# Minibinder against Ribonuclease VapC: replacements at the interface

The target is Ribonuclease VapC from the TACK group of archaea, and the chain used here may be only one domain of it. VapC proteins are typically the toxin half of a toxin–antitoxin pair. The binder is a minibinder of 78 residues. Structures and outcomes alike are computed here; no affinity has been measured.

Target sequence: MRNWKREVAVLYLDANVFVFAAVNTEDLGDKARSIIRRIQLGEETAVTSALTWDEVFWAVKKHNMELAFEVCEAMMNLPNLEIISADKELALSALRLMRDCHLAPRDALHAATAIACDVDFVVTSDEHFSRVKELKVKGLE

Starting binder sequence: NEEEKEKLLKEYEKYVEENKESIPSPERAMRIARKIVLEEDLKLTLKQLKVAVIFLQIMRGDVTDEELKKAKKKKKKQ

Predicted starting complex, target first:
């Protein structure tokens, strides 16, 4: 139960934030890196799924295999980022979100995790998360 | 190939030398860049290597000389 205003926002980071930060050389990349910097400094806190590294790895390895390892290893050690296990309860919640919001399975797992953690915002470029009424979506812009 | 990798690393090293004050830990930046570029298939441009290295330094908490100066000033006020 939360009756108090939090001092720092809690963000849910989808995989694309890390991918843009790692390889995007334009404004979206700059914005993604700025978000990660605030989290590293403790100005915001973040959560993501234990399965997010898989999405990040596959996307980044298309550019450079060693970079994919480096990014994913650094992600596991990023201060103020909590990595949430994907258990049966979350998987069942994801299935309900797939039916109710027409989300792909990975998006549904992210949404279920974000709901379970009661995050302030989901940071994503994917408009599909707006289908989930329990979540507030924040673009990278 | 090895010639392209050496060319990229030399270009990146020149960039680091020219931008030392704005790059968190230039020595660590070079170590990261060399590790990344040793990948068998080189698919990164110089611009991509720059953003990749700075991102890794951000996540690891590296600081610039300017950030270090600010931290020293804050310490004196305390």
């Amino acid at each position: 139960m939360r009756n108090w205003k939090r001092e720092v926002a809690v963000l849910y980071l989808d995989a694309n934030v890390f991918v843009f930060a790692a390889v995007n050389t334009e404004d979206l990349g700059d914005k993604a890196r700025s978000i990660i910097r605030r989290i590293q400094l403790g100005e915001e806190t973040a959560v993501t799924s234990a399965l997010t590294w898989d999405e990040v790895f596959w996307a980044v390895k298309k550019h450079n295999m060693e970079l994919a390892f480096e990014v994913c290893e650094a992600m596991m050690n990023l201060p103020n980022l909590e990595i949430i296990s994907a258990d049966k309860e979350l998987a069942l919640s994801a299935l309900r979100l797939m039916r109710d919001c027409h989300l792909a399975p990975r998006d549904a797992l992210h949404a279920a995790t974000a709901i379970a953690c009661d995050v302030d915002f989901v940071v994503t470029s994917d408009e599909h998360f707006s289908r989930v009424k329990e979540l507030k979506v924040k673009g990278l812009e | 190939n090895e010639e392209e990798k050496e060319k990229l690393l030399k270009e990146y090293e020149k960039y680091v030398e020219e931008n030392k004050e704005s790059i968190p830990s230039p020595e660590r930046a070079m170590r990261i860049a060399r590790k990344i570029v040793l990948e068998e298939d080189l698919k990164l441009t110089l611009k991509q290597l720059k953003v990749a290295v700075i991102f890794l330094q951000i996540m690891r908490g590296d600081v610039t000389d300017e950030e270090l100066k600010k931290a020293k000033k804050k310490k004196k006020k305390q």

## The site

The target offers a greasy surface edged with charge. Its helices supply F18, A21, A22, V23, I36, L67, V71, A74 and M75, with M65 close by. Around these sit the acidic E66 and E70, the basic R33 and R37, and a polar stretch at K62, H63 and N64. The loop residues N24, T25, L78 and P79 complete the site.

The starting binder meets this surface mostly with its second and third helices. On helix 2, K35 forms salt bridges with the target's E66 and E70, while I36 lies against L67. The loop that follows brings K43 and L44 to H63. On helix 3, V51, F55, L56, I58 and M59 cover the greasy area, A52 sits against L67, and R60 pairs with E70. From helix 4, E67 reaches the target's R37.

Each trial below is compared with the baseline, meaning the best design so far. The starting design is the first baseline.

## Trial 1: I58R

Trial 1 replaces I58, on helix 3, with arginine. The variant is predicted to bind more weakly, so the baseline stays as it is. In the baseline, I58 nestles among the target's R33, I36 and R37. R58 gives up that packing and places a positive charge near R37, which is also positive. Its backbone gains a hydrogen bond to the target's Q40, as does the backbone of M59. Repulsion between like charges, along with the lost greasy contact, probably outweighs those gains.

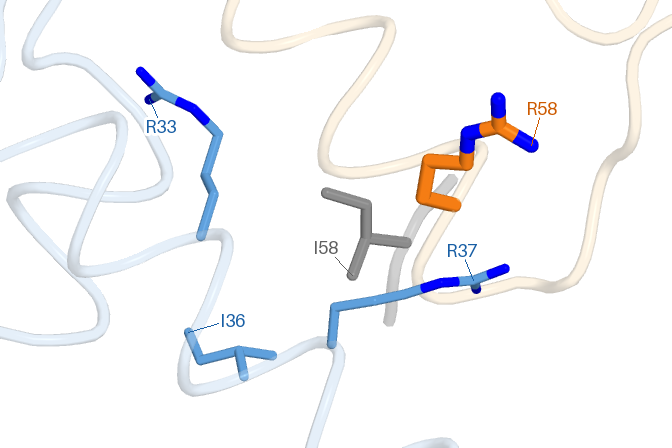
Close-up of I58R beside the target's R33, I36 and R37, with the old side chain gray, the new one orange and the target's residues blue. Only one of the repeated predictions is pictured each time, with dashes for its possible hydrogen bonds; only those that persist from model to model count as bonds in the text.

## Trial 2: I32V and K47P

Trial 2 makes two replacements: I32V on helix 2 and K47P at the start of helix 3. Together they are predicted to bind more tightly, and both are carried into the baseline. I32 has no lasting contact with the target, whereas V32 rests against E70. At position 47, proline keeps the contact with T25 that lysine had. Elsewhere, the binder's R60 gains a contact with A74, and K35 keeps its salt bridges but packs less closely on E70. These are small shifts, so the contacts explain only part of the gain, and the trial cannot say which replacement matters more.

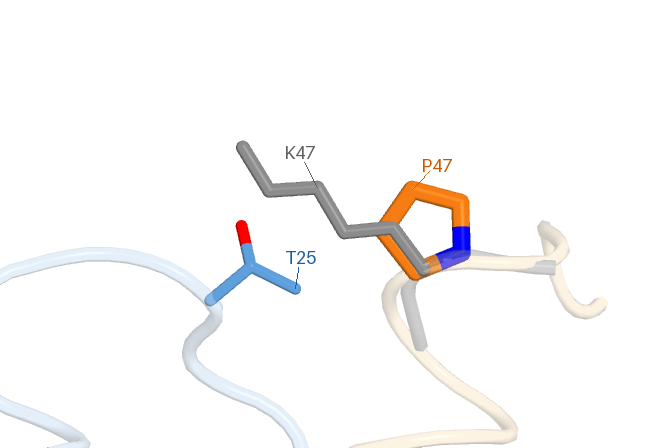
Close-up of K47P beside the target's T25.

## Trial 3: K35M and M59Q

Trial 3 pairs K35M on helix 2 with M59Q on helix 3. The pair is predicted to bind much more weakly, and the baseline is kept. Before the change, K35 forms salt bridges with the target's E66 and E70, and M59 covers V71, A74 and L78. The model does not place either new side chain reliably, so their contacts cannot be described. Still, methionine has no charge to offer the two glutamates, and glutamine is a more polar partner for a greasy patch. Either change could plausibly do harm, and their shares cannot be separated.

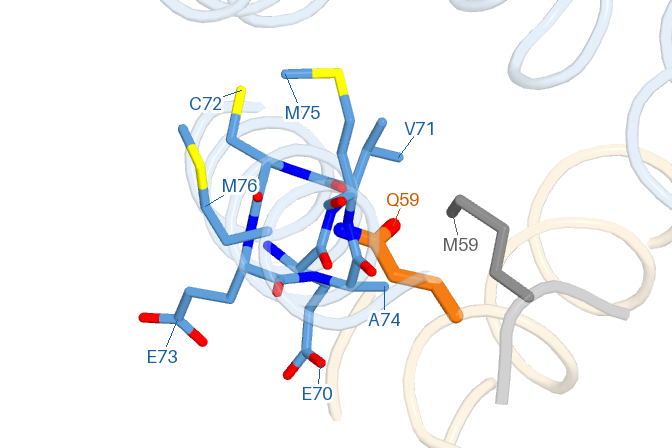
Close-up of M59Q, with the variant laid onto the earlier design's pose, near the target's E70, V71, A74 and M75.

## Trial 4: L44S and Q48M

Trial 4 combines L44S, in the loop before helix 3, with Q48M on helix 3. It is predicted to bind more weakly than the baseline, which does not change. L44 sits against the target's H63 and N64, but S44 makes no lasting contact. M48 leaves T25 and instead meets V23 and H63. A likely reason for the loss is that serine is too small to cover what leucine covered, though the effect of M48 is not isolated.

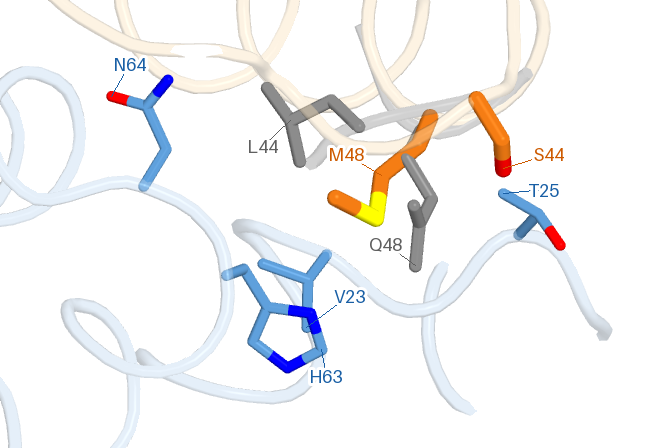
Close-up of L44S and Q48M near the target's V23, T25, H63 and N64.

## Trial 5: E39I and L42I

Trial 5 changes E39, on helix 2, and L42, in the loop after it, both to isoleucine. The prediction is much weaker binding, and neither replacement is kept. E39 contacts the target's M65 and E66; I39 keeps only E66. Position 42 grazes N64 both before and after, so its contacts say little. The binder also loses V32's contact with E70 and R60's contact with A74. A greasy side chain beside a charged glutamate probably has little to gain, but the trial does not separate the two positions.

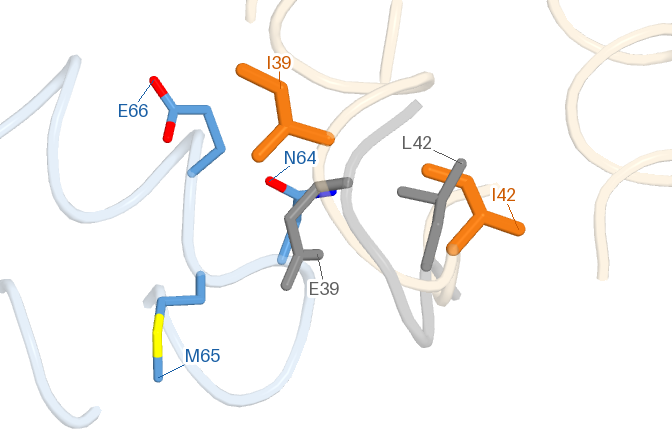
Close-up of E39I and L42I near the target's N64, M65 and E66.

## Trial 6: L56F

Trial 6 replaces L56, on helix 3, with phenylalanine. It is predicted to bind much more weakly, and the baseline keeps its leucine. L56 lies against the target's E70 and V71. F56 still meets E70 but exchanges V71 for A74, while V32 and R60 lose their contacts with E70 and A74 respectively. The bulkier aromatic ring may fit poorly here, although the contact changes look modest for so large a drop.

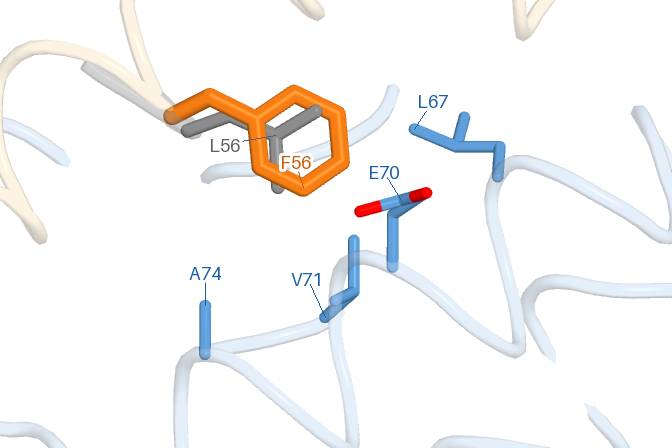
Close-up of L56F near the target's L67, E70, V71 and A74.

## Trial 7: L42M and A52Y

Trial 7 brings together L42M, in the loop, and A52Y, on helix 3. The pair is predicted to bind more weakly, leaving the baseline unchanged. M42 makes only marginal contact, now with K62 and H63 instead of N64. Y52 keeps the target's L67 and adds V23, and the binder's E40 gains a hydrogen bond to N64. Against this, I36 loses L67 and L44 loses N64. Tyrosine is far larger than alanine, and making room for it may disturb these neighbors, though L42M could also contribute.

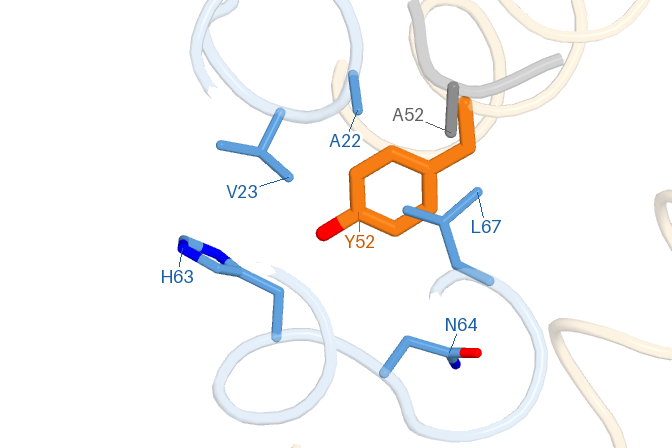
Close-up of A52Y near the target's A22, V23, H63, N64 and L67.

## Trial 8: I58Q

Trial 8 returns to position 58 and replaces isoleucine with glutamine. This variant is predicted to bind more weakly, and I58 stays. Q58 keeps its contact with the target's R37 and forms a side-chain hydrogen bond to the backbone of R33, while its own backbone bonds to Q40. It no longer packs on R33 or I36, and F55 loses V71. Like R58 in trial 1, Q58 gives up greasy packing for polar contacts, and that exchange seems unfavorable here even without a like charge.

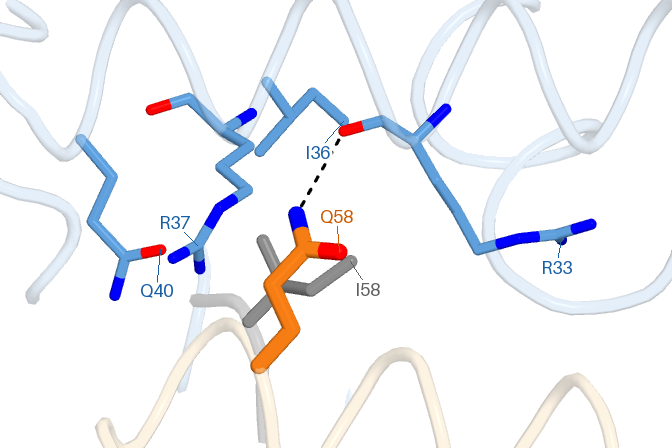
Close-up of I58Q near the target's R33, I36, R37 and Q40.

## Trial 9: E39L and P47R

Trial 9 joins E39L on helix 2 to P47R at the start of helix 3. Weaker binding is predicted, and the baseline holds. L39 touches the target's E66 but loses M65, as I39 does in trial 5. R47 looks good on paper: it stays against T25, bonds to that residue's backbone and forms a salt bridge with E26. Those additions do not rescue the pair. Leucine's lack of polarity beside E66 may be the cost, but the trial does not isolate it.

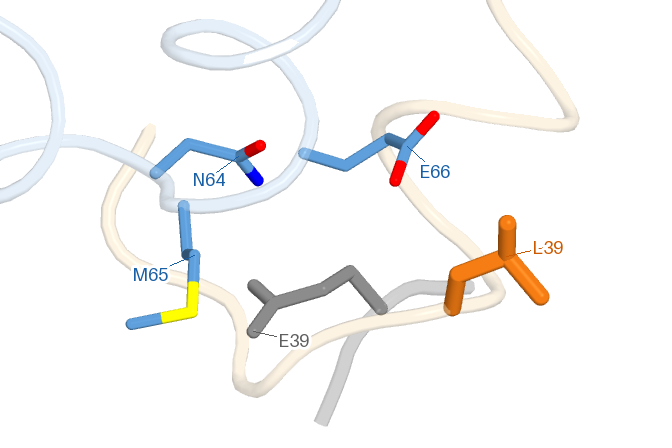
Close-up of E39L near the target's N64, M65 and E66.

## Trial 10: L44R

Trial 10 puts arginine in place of L44, in the loop. It is predicted to bind much more weakly, so leucine remains in the baseline. L44 sits firmly against the target's H63 and N64, whereas R44 only grazes H63, N64 and L67. Nearby, I36 loses its contact with L67, and V32 loses E70. The long, charged side chain probably cannot replace leucine's compact greasy contact.

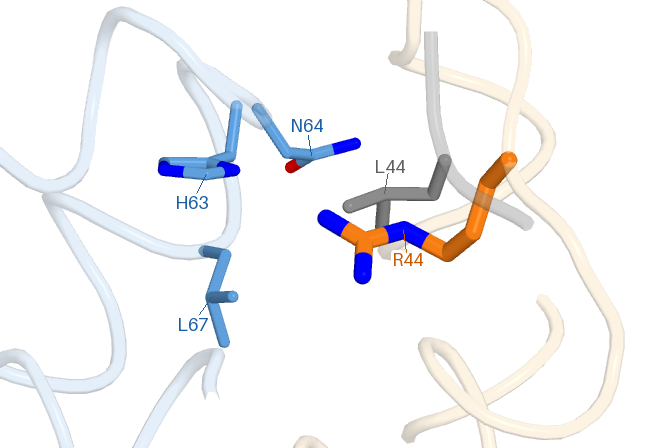
Close-up of L44R near the target's H63, N64 and L67.

## Trial 11: E39S

Trial 11 replaces E39, on helix 2, with serine. It is predicted to bind more tightly, and S39 joins V32 and P47 in the baseline. E39 contacts the target's M65 and E66. S39 gives up M65, keeps E66 and gains a hydrogen bond to N64. Removing a negative charge from beside E66 may help, but I39 and L39 remove it too, in pairs that fare worse. The better inference is that a small polar side chain suits this spot.

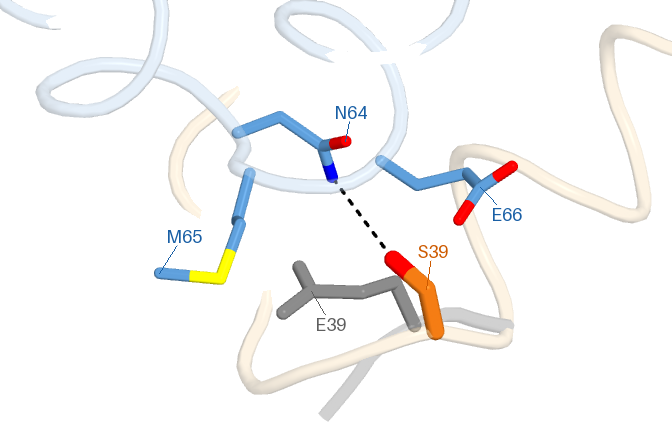
Close-up of E39S near the target's N64, M65 and E66.

## Trial 12: E40F

Trial 12 replaces E40, in the loop after helix 2, with phenylalanine. The variant is predicted to bind more weakly, and E40 is retained. In the baseline, E40 sits against the target's N64, and its side chain hydrogen-bonds to the backbone of M65. F40 packs on M65 and E66 instead, and K43 gains a contact with H63. However, phenylalanine's side chain cannot make E40's hydrogen bond, and the neighboring S39 also loses its bond to N64. The extra greasy contact does not appear to repay those losses.

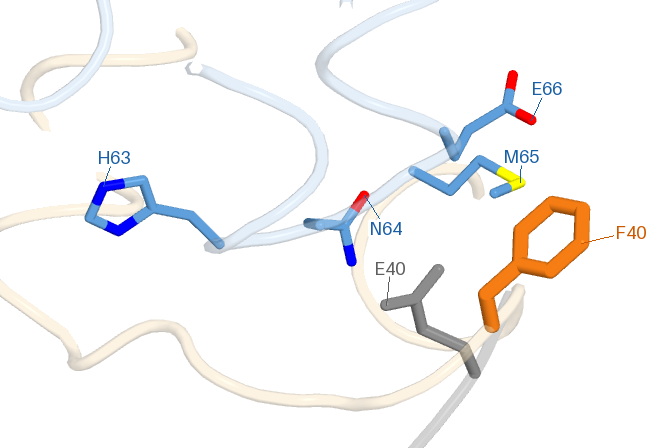
Close-up of E40F near the target's H63, N64, M65 and E66.

## Trial 13: A52N

Trial 13 changes A52, on helix 3, to asparagine. Weaker binding is predicted, and the alanine stays. A52 lies against the target's L67 and shares a backbone-to-backbone hydrogen bond with A22. N52 keeps L67 but reaches A22's backbone with its side chain instead. L56 gains L67, while I36 loses it, L44 loses N64 and P47 loses T25. Asparagine is larger than alanine, and, as with Y52, the extra size may unsettle the surrounding fit.

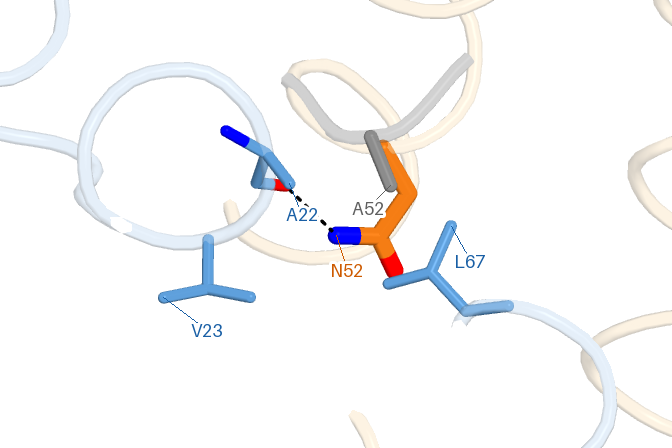
Close-up of A52N near the target's A22, V23 and L67.

## Trial 14: L56I and E67P

Trial 14 combines L56I on helix 3 with E67P on helix 4. Predicted binding is about the same, and the baseline is not updated. I56 keeps the target's E70 but loses V71. P67 makes no lasting contact, so the salt bridge between the binder's E67 and the target's R37 disappears. Isoleucine is close to leucine in size and greasiness, which may explain why it is better tolerated than phenylalanine. The missing salt bridge has no evident cost in this pairing.

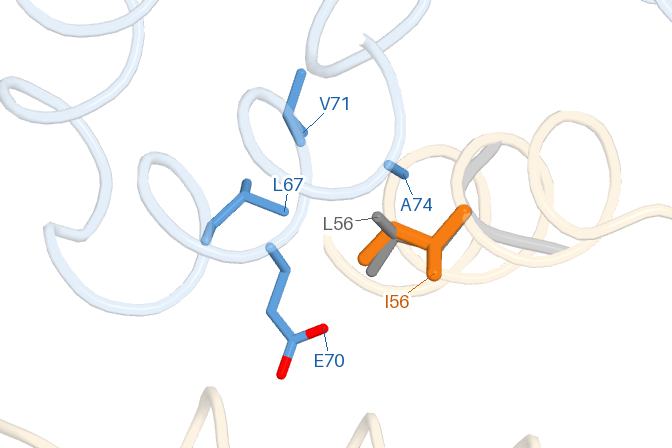
Close-up of L56I near the target's L67, E70, V71 and A74.

## Trial 15: Q48E and R60Y

Trial 15 makes two helix 3 replacements, Q48E and R60Y. The prediction shows no clear change, and the baseline remains. Q48 makes only glancing contacts, and E48 settles against the target's T25. R60 forms a salt bridge with E70 and touches A74; Y60 replaces the salt bridge with a hydrogen bond and keeps A74. Tyrosine's polar group may therefore stand in for arginine's charge, although the two replacements are not tested apart.

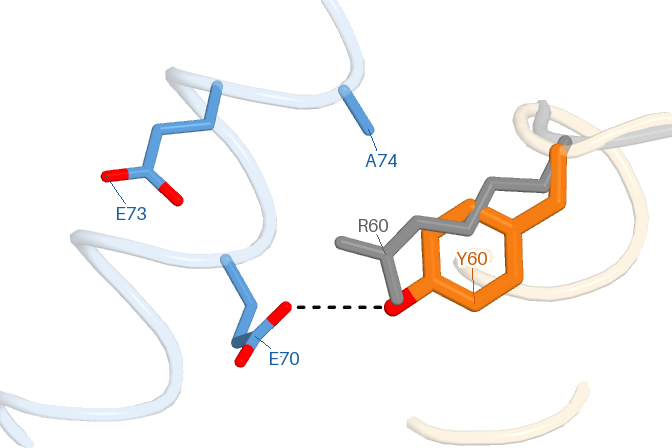
Close-up of R60Y near the target's E70, E73 and A74.

## Trial 16: K43W and M59I

Trial 16 pairs K43W, in the loop, with M59I on helix 3. It is predicted to bind more weakly, and neither replacement is adopted. W43 only grazes the target's H63, much as K43 does. I59 keeps A74 and L78, loses V71 and picks up F18, I36 and M75. Meanwhile, E40 loses both N64 and its hydrogen bond to the backbone of M65, and S39 loses its packing on E66. The loss may lie in these polar contacts more than in the greasy ones, but the trial cannot assign it to either replacement.

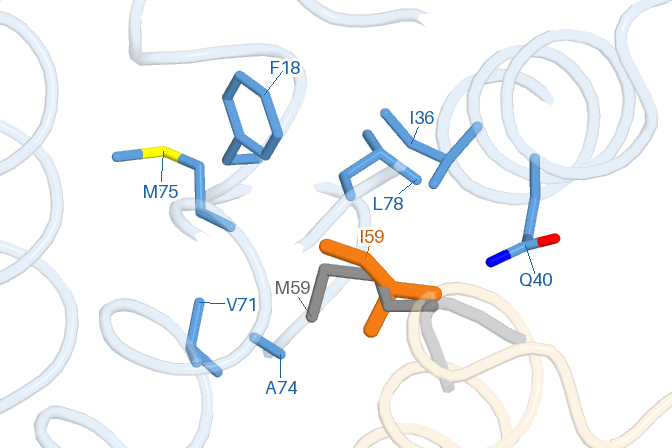
Close-up of M59I near the target's F18, I36, V71, A74, M75 and L78.

## Trial 17: A52L

Trial 17 replaces A52 with leucine. It is predicted to bind much more weakly, and alanine stays in the baseline. L52 still packs on the target's L67, but the backbone bond to A22 is gone. I36 also loses its backbone hydrogen bond to N64 and its contact with L67. Leucine is greasy and N52 is polar, yet both fare worse than alanine, so size is the likelier problem.

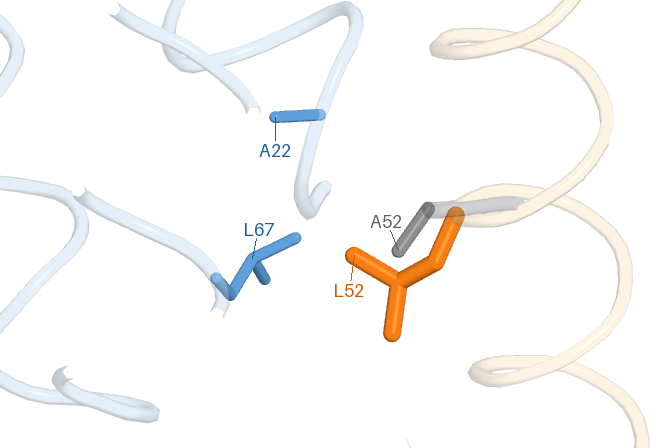
Close-up of A52L near the target's A22 and L67.

## Trial 18: K7E and P47K

Trial 18 combines K7E, on helix 1, with P47K, which restores the starting residue at position 47. Predicted binding is about the same, so the baseline stands. Position 7 has no lasting contact with the target in either form, and both P47 and K47 rest against T25. With the contacts unchanged, a neutral result is unsurprising. It also hints that proline may not be the main source of the gain in trial 2, though K7E and the altered background leave that open.

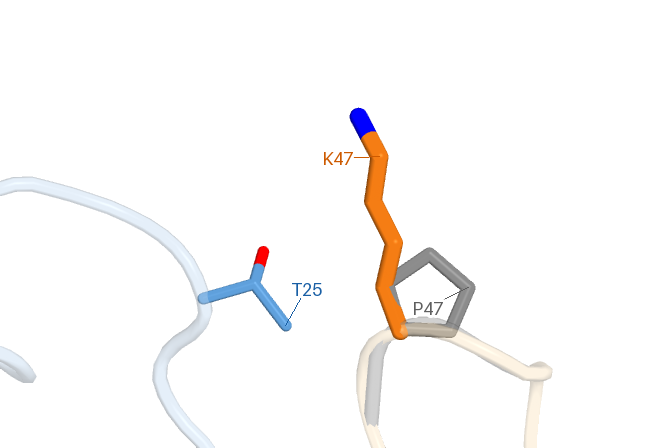
Close-up of P47K beside the target's T25.

## The best design

The best design is the baseline set in trial 11: the starting sequence with I32V, E39S and K47P. It is predicted to bind much more tightly than the start.

Final binder sequence: NEEEKEKLLKEYEKYVEENKESIPSPERAMRVARKIVLSEDLKLTLPQLKVAVIFLQIMRGDVTDEELKKAKKKKKKQ

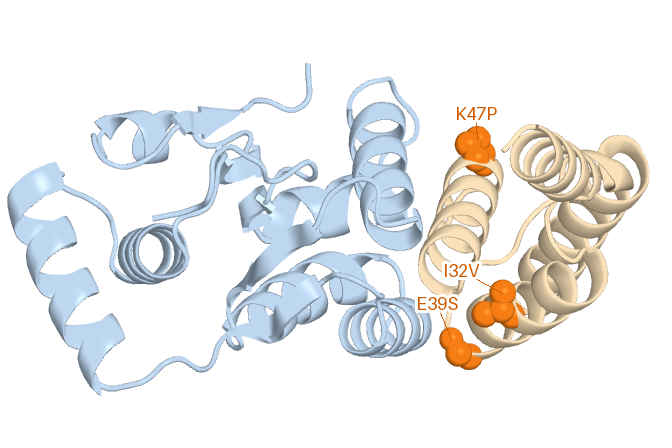
The whole final complex, with the target pale blue, the binder pale orange and the side chains that differ from the start shown as orange spheres.

## What this target wants from a binder

The predictions favor a greasy core on helix 3. Position 58 should stay greasy to pack among the target's R33, I36 and R37, since both arginine and glutamine do worse there. Position 56 favors leucine, appears to tolerate isoleucine and should avoid phenylalanine. V51 and F55 fill the same surface but are never replaced, so their importance is inferred from contacts alone. M59 also looks worth keeping, though its replacements are tested only in pairs.

Position 52 needs a small residue. Alanine fits against L67, while asparagine, leucine and, in a pair, tyrosine all do worse. At position 44, leucine suits H63 and N64; arginine is clearly unfavorable, and serine is doubtful because it is tested alongside Q48M.

Near N64 and E66, the predictions favor a small polar residue at 39 and a hydrogen-bonding glutamate at 40, with greasy replacements best avoided at both. K35 matches the acidic E66 and E70, but its importance is not isolated. At 60, arginine and tyrosine both offer E70 a polar partner. Positions 47 and 48 look more forgiving, and the salt bridge from E67 may be dispensable.

The broader lesson is that an added contact is not automatically a gain. Several replacements form new bonds or touch more of the target, yet are predicted to bind more weakly because, it seems, they disturb a fit that already works.